Editing an antibody Fv against a Bacteroidota ABM domain-containing protein

A surface that mixes charged, polar and greasy groups poses a double problem: a binder must cover the nonpolar parts while leaving the polar ones with partners or access to water. This site, on an ABM domain-containing protein from Bacteroidota, presented such a mixture across helices, a proline-containing loop and a strand. All structures and binding outcomes here were computational predictions, and none was measured.

Target sequence: MKTLHLLFFALFTVLLSCNSDSKENLVVFVKYKTQPNKNIDAVVALKTLIGEVEKEEHFKQIKMYIDPNDNSNILLYEEWEDESYYKNEHMKTEHLQKFIGESSTFLAGPPEISFWKLNTVYE

Starting Fv: VH: EVKLHQSGAELVNPGASVKISCKAPGYQSSFLLNEWVKQRPGHGLEWIGEILPITGSTNYNEKFKDKATFTADTSSNTAYMQLSSLTSDDSAVYYCAKYFFKYWGQGTTVTVSS VL: DIELTQSPSSMYASLGERVTITCKASQDISDKLNWFQQKPGKSPKTLIYHASNLLDGVPSRFSGSGSGQDYSLIISSLEFEDMGIYYCLQGYSQPWTFGGGTKLELK

Modelled complex:
Amino acid sequence: MKTLHLLFFALFTVLLSCNSDSKENLVVFVKYKTQPNKNIDAVVALKTLIGEVEKEEHFKQIKMYIDPNDNSNILLYEEWEDESYYKNEHMKTEHLQKFIGESSTFLAGPPEISFWKLNTVYE
Amino acid sequence: EVKLHQSGAELVNPGASVKISCKAPGYQSSFLLNEWVKQRPGHGLEWIGEILPITGSTNYNEKFKDKATFTADTSSNTAYMQLSSLTSDDSAVYYCAKYFFKYWGQGTTVTVSS
Amino acid sequence: DIELTQSPSSMYASLGERVTITCKASQDISDKLNWFQQKPGKSPKTLIYHASNLLDGVPSRFSGSGSGQDYSLIISSLEFEDMGIYYCLQGYSQPWTFGGGTKLELK
């Protein structure tokens, strides 16, 4: 009886301490529209870029999505530990600047970028 | 080939301010760093600093942090540099550049009357 | 700040001569060196980026070499249109810094 109560208190304390850290991460959605017949070129360029981006400080994850009805639409879900780093350092990196500078050969327009915070997860 | 277009020459009095523009074509230009460079006769080239137009984020050479102010208007693809409290030492040709100095503007001559 | 020392500060050369201009950095800059040409009354024109990469439209007589702290711009056979001032620039660490320039004049 007494040892089972100690295990429940320890488990409950661990679960409560894990909830506070996820609220500080920045979520970024980046939407790209490719030029006609340039979707493969764009995906190759994005994979090269992401290979450098994942080495950056404060990087958490990137998921790349392709629109199943129109492969010229590409969506990135990005998660970063630090919003100030993203806006002031990540966006000025040589690898991102190179990608943007070359993108006129495969993108139809500017990336659409939006910034979000996780509120709640439903499972 | 990227073409950068800068505003025209300026003749100004000491103590005044000037604002130089740099327009870059292309959908992506607001996501590309805009570099600013000073060239005085006989003094070569000096980096003033940079702005990323889409965020307004800047880096200044400490030598120029109290002289130059960068802004940008993403709707017009135009970056700006304001020079304040002008003296004869500010008489120079000022360049903008993009893509790590791969492409340069035509230059803007500023002449501060003595 | 990273200092770039160009040598020579000025030089005379004959048409068809091989010309070498050097740029020495105060520290290792990991090949992040650009070369520019500036003709009188004109804006700078980039020739070489990342030590050895020739920009499109730049004549093949231009080349770049070097690593670490020591870099060179080479003109294999000088032409009249090559007269002007040559600058190096480091892109390794801010503030970005330029060499003092090398004035190339016809002998």

Residues are numbered sequentially along each chain, not by an antibody convention. Each mutant was compared with the parent sequence, meaning the best design up to that point.

The first edit, heavy-chain N59S, shortened a CDR-H2 asparagine that hydrogen-bonded to target K92. Predicted affinity was about the same, and the parent sequence stayed. Serine made the same bond, suggesting that either small polar side chain could serve.

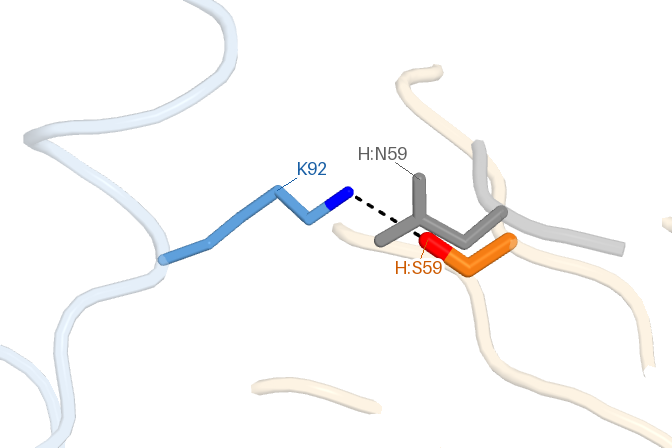
Heavy-chain N59S is shown beside target K92, with the old side chain gray, the new one orange and the target blue. Only one of the repeated predictions is pictured each time, with dashes for its possible hydrogen bonds; some don't hold up in repeat predictions, and the text doesn't count them.

Heavy-chain S57I replaced a serine that lay against target N88 and K92 and hydrogen-bonded to both. The mutant was predicted to bind worse and was dropped. Isoleucine touched only N88, and heavy-chain L52 and N59 also lost their hold on K92. Despite new contacts elsewhere, removing the hydroxyl probably unsettled this polar cluster.

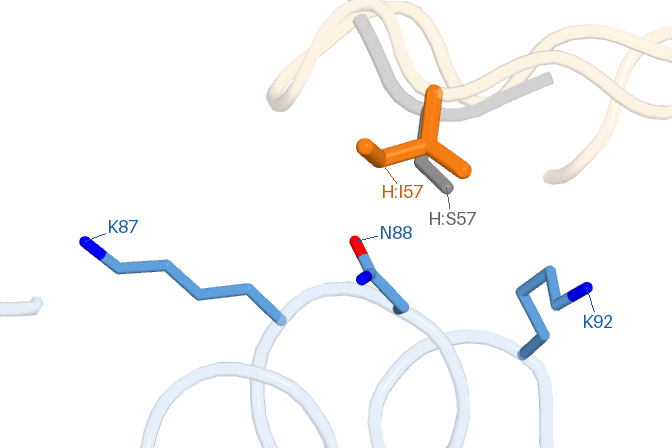
Heavy-chain S57I is shown with target K87, N88 and K92.

In CDR-H3, heavy-chain Y99R exchanged a tyrosine resting on target K98 and G101 for arginine. It scored about level with the parent sequence and was not kept. Arginine retained only the G101 contact, so the ring's contact with K98 seemed dispensable.

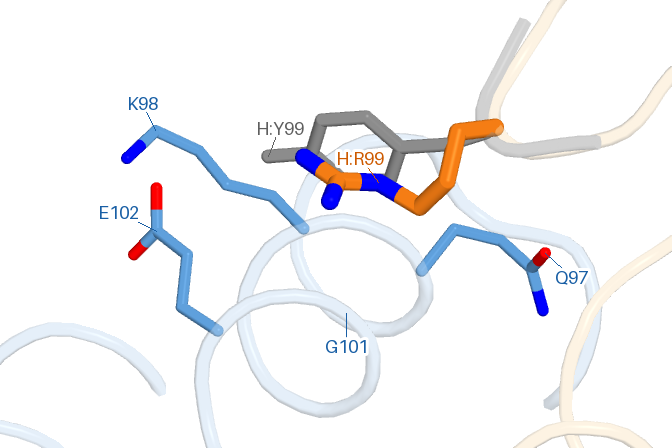
Heavy-chain Y99R is shown with target Q97, K98, G101 and E102.

Heavy-chain L52I moved the branch point of a side chain that leaned on target M91 and K92. Predicted binding hardly changed, and leucine stayed. Isoleucine reached both residues, presumably because it offered the same nonpolar bulk.

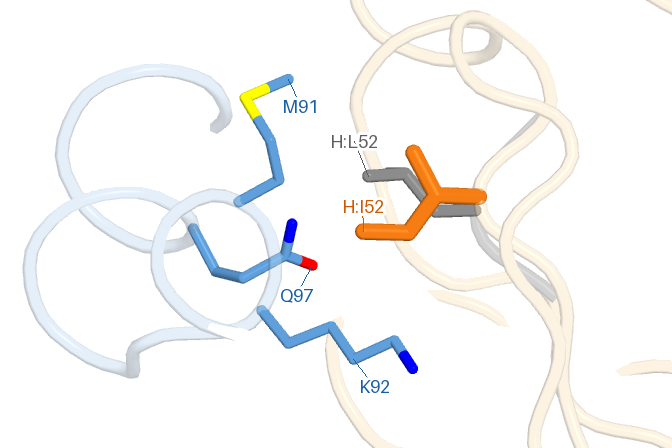
Heavy-chain L52I is shown with target M91, K92 and Q97.

Heavy-chain L52V put a smaller residue at that same contact with target M91 and K92. This edit was predicted to weaken binding and was discarded. Valine kept K92 but missed M91, as did nearby heavy-chain T55. Read alongside isoleucine, the result suggested that reaching the methionine mattered more than the branching pattern.

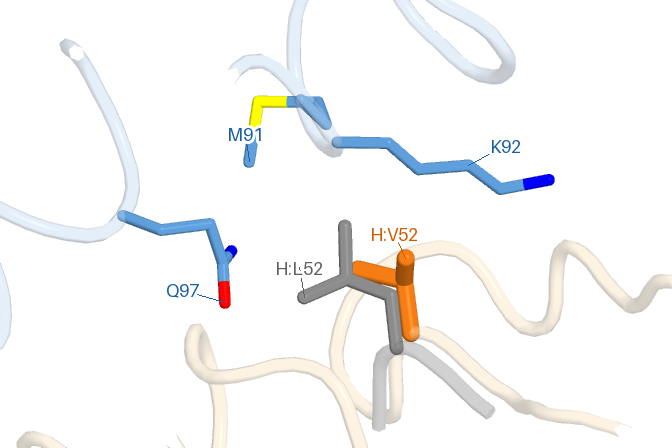
Heavy-chain L52V is shown with target M91, K92 and Q97.

In CDR-H1, heavy-chain L32Q altered a leucine nestled against target Q97, I100 and G101. Predicted affinity was far lower, so leucine was retained. Glutamine touched only I100. Although similar in size, it ends in a polar amide, which likely fitted poorly on a helix face that leucine could cover without needing hydrogen-bond partners.

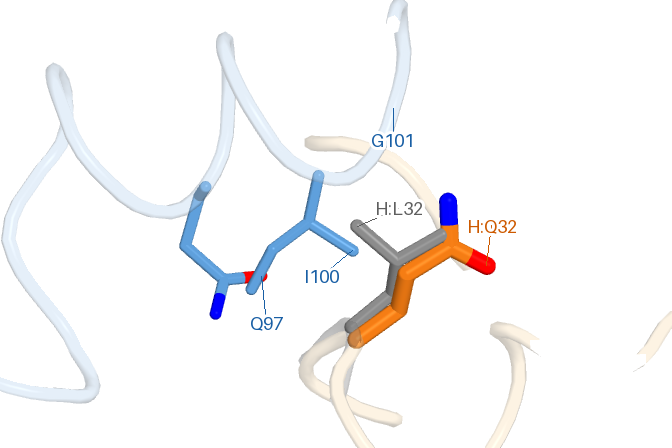
Heavy-chain L32Q is shown with target Q97, I100 and G101.

Heavy-chain L33M changed the adjacent leucine, which contacted target K92 and Q97 and hydrogen-bonded to Q97 through its backbone. The mutant scored below the parent sequence and was set aside. Methionine preserved all these interactions, so its own contacts did not explain the drop. It may have disturbed its neighbors, since heavy-chain L52 lost packing against K92, and heavy-chain S57 against target N88 and K92.

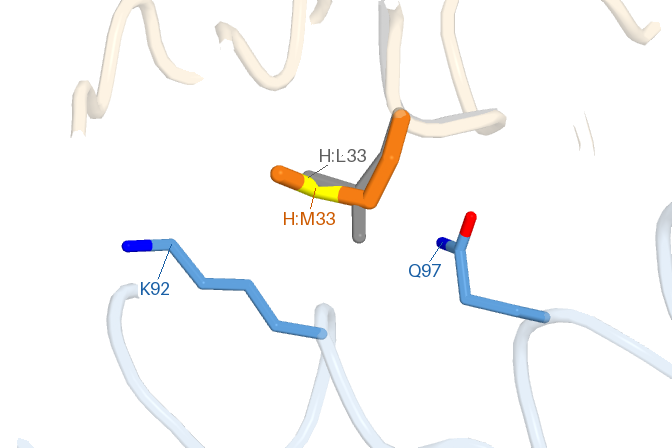
Heavy-chain L33M is shown with target K92 and Q97.

Heavy-chain L33Y placed an aromatic ring where that leucine met target K92 and Q97. It was predicted to impair binding severely and was not carried forward. No reliable bound arrangement emerged, leaving no contacts to interpret. Together with methionine, it hinted that this space poorly accommodated longer or bulkier side chains.

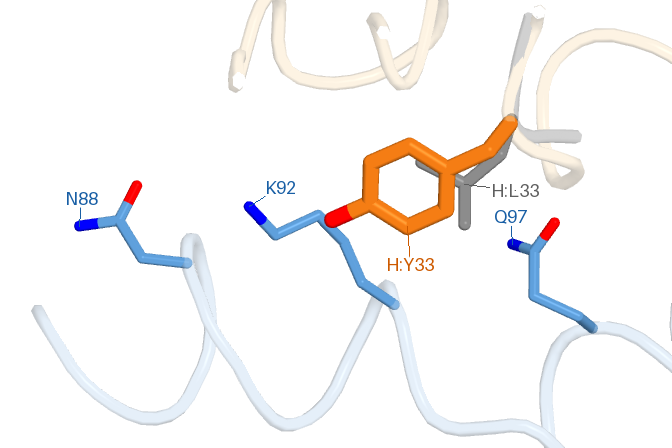
Heavy-chain L33Y is overlaid on the parent sequence's pose, with target N88, K92 and Q97.

Heavy-chain F100L replaced a CDR-H3 phenylalanine that had no consistent contact with the target. The mutant was predicted to bind better and became the parent sequence. Leucine settled against target E94 and Q97, while heavy-chain Y99 gained contact with target E102. The smaller, nonplanar side chain may have fitted better against the methylene groups that even polar residues carry.

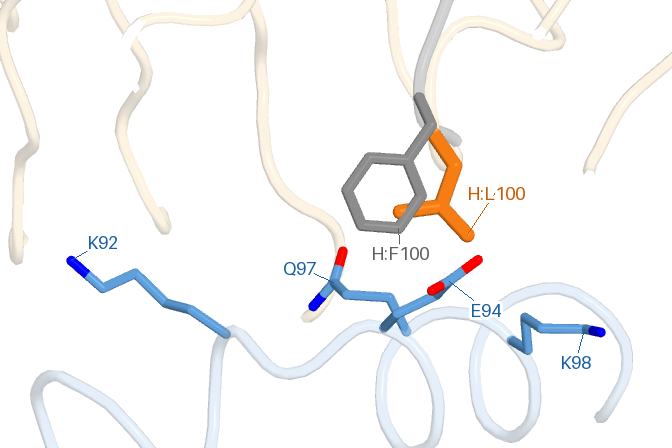
Heavy-chain F100L is shown with target K92, E94, Q97 and K98.

Heavy-chain Y99F removed the hydroxyl from a tyrosine that now touched target K98, G101 and E102 and hydrogen-bonded to E102. Predicted affinity was essentially unchanged, and tyrosine stayed. Phenylalanine kept K98 and G101 but lost E102. That hydrogen bond apparently added little, as often happens when water can supply an equivalent partner.

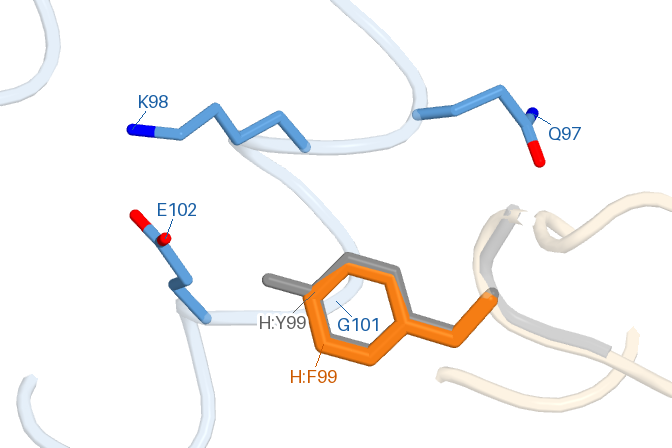
Heavy-chain Y99F is shown with target Q97, K98, G101 and E102.

Heavy-chain Y99H substituted a smaller ring for the same tyrosine against target K98, G101 and E102. It scored close to the parent sequence and was not adopted. Histidine touched only G101. Every residue tried here shared that contact, and the position appeared tolerant of quite different chemistry.

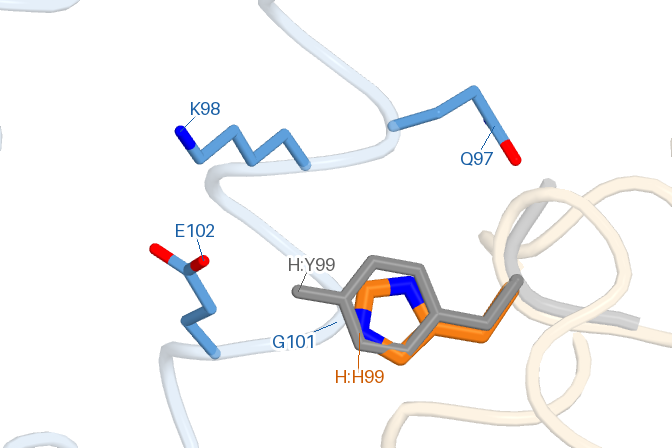
Heavy-chain Y99H is shown with target Q97, K98, G101 and E102.

Heavy-chain Y27L changed a CDR-H1 tyrosine that, in this parent sequence, lay on target G109 and P110 and hydrogen-bonded to the backbone of target L107. There was no clear shift in predicted binding, and the edit was left behind. Leucine contacted only G109. New interactions may have compensated: heavy-chain Q28 hydrogen-bonded to the G109 backbone, and heavy-chain F31 reached target M91.

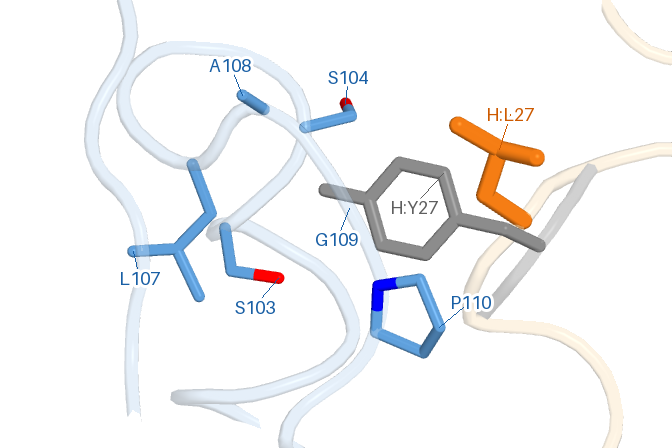
Heavy-chain Y27L is shown with target S103, S104 and L107 through P110.

Heavy-chain F31V shrank a phenylalanine that sat against target I100, P111 and I113, its backbone hydrogen-bonded to target Q97. The mutant scored far below the parent sequence and was rejected. Valine kept the backbone bond, I100 and P111 but fell short of I113. Heavy-chain L52 and Y99 also lost contact with target K92 and K98, respectively. The ring's volume was probably needed to fill this hydrophobic patch.

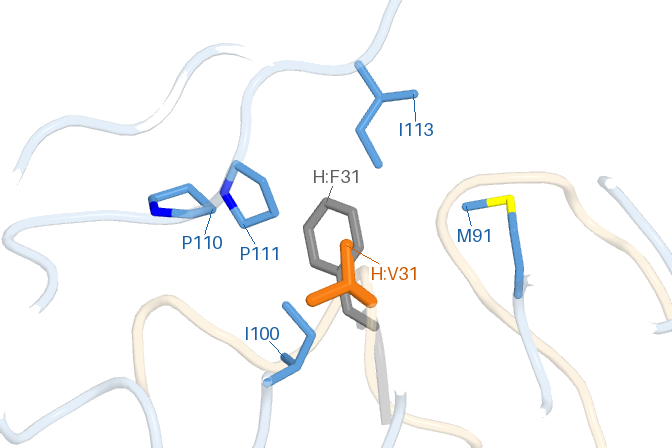
Heavy-chain F31V is shown with target M91, I100, P110, P111 and I113.

Heavy-chain Y27W enlarged the ring that rested on target G109 and P110, removing the hydroxyl that could bond to the target L107 backbone. It was predicted to strengthen binding and joined heavy-chain F100L in the parent sequence. Tryptophan lost the hydrogen bond but spread across target L107, G109, P110 and P111. Heavy-chain Q28 also gained a hydrogen bond to target S103, and heavy-chain F31 touched P110. Broad aromatic faces suit glycine and proline, so wider coverage of the loop plausibly explained why tryptophan helped where leucine had merely matched tyrosine.

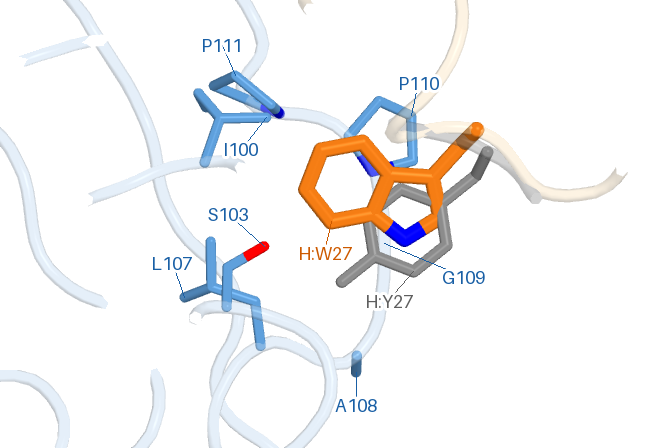
Heavy-chain Y27W is shown with target I100, S103 and L107 through P111.

Light-chain L55A trimmed a CDR-L2 leucine that made no persistent contact with the target. Predicted affinity remained similar, and the parent sequence stood. Alanine likewise stayed out of the interface, which probably explained the small effect, although heavy-chain Y99 picked up contact with target Q97.

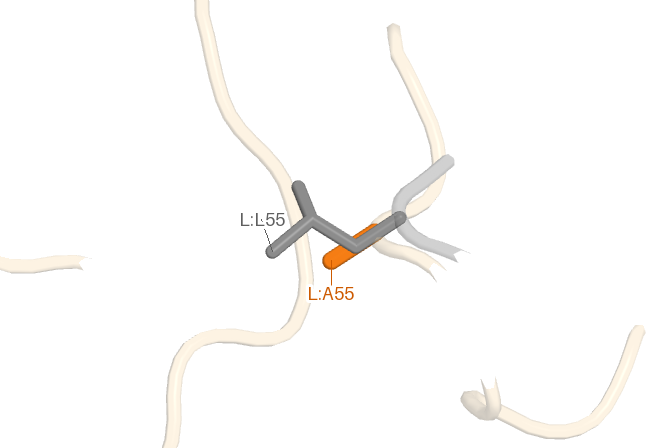
Light-chain L55A is shown with no target residue near enough to draw.

The best design overall carried heavy-chain F100L and Y27W. It was predicted to bind far better than the starting Fv, and its interface was modelled with confidence.

Final Fv: VH: EVKLHQSGAELVNPGASVKISCKAPGWQSSFLLNEWVKQRPGHGLEWIGEILPITGSTNYNEKFKDKATFTADTSSNTAYMQLSSLTSDDSAVYYCAKYLFKYWGQGTTVTVSS VL: DIELTQSPSSMYASLGERVTITCKASQDISDKLNWFQQKPGKSPKTLIYHASNLLDGVPSRFSGSGSGQDYSLIISSLEFEDMGIYYCLQGYSQPWTFGGGTKLELK

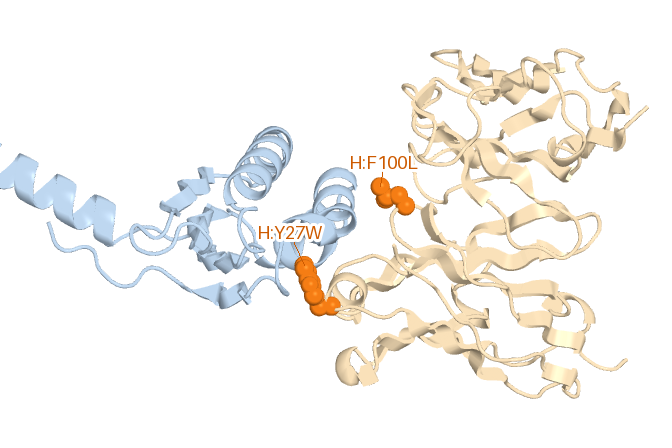
The final complex is shown with the target pale blue, the binder pale orange and the side chains from heavy-chain Y27W and F100L as orange spheres.

Taken together, the predictions favored a nonpolar CDR-H1 spanning the target's helix and loop. That meant a broad aromatic at heavy-chain 27 over target L107 to P111, phenylalanine at heavy-chain 31 against target I100 and P111, and leucines at heavy-chain 32 and 33 around target Q97. Leucine at heavy-chain 100 extended the packing to target E94, while leucine or isoleucine at heavy-chain 52 reached target M91.

Around target N88 and K92, the predictions favored small hydrogen-bonding residues: serine at heavy-chain 57 and asparagine or serine at heavy-chain 59. Light-chain K32 and H50 met target E94 with a salt bridge and a hydrogen bond, respectively, though neither was tested by an edit. Heavy-chain 99 was permissive. The changes to avoid, by these predictions, were shrinking heavy-chain 31 or 52 to valine, putting a polar amide at heavy-chain 32, lengthening or enlarging heavy-chain 33, and trading the hydroxyl at heavy-chain 57 for a greasy branch.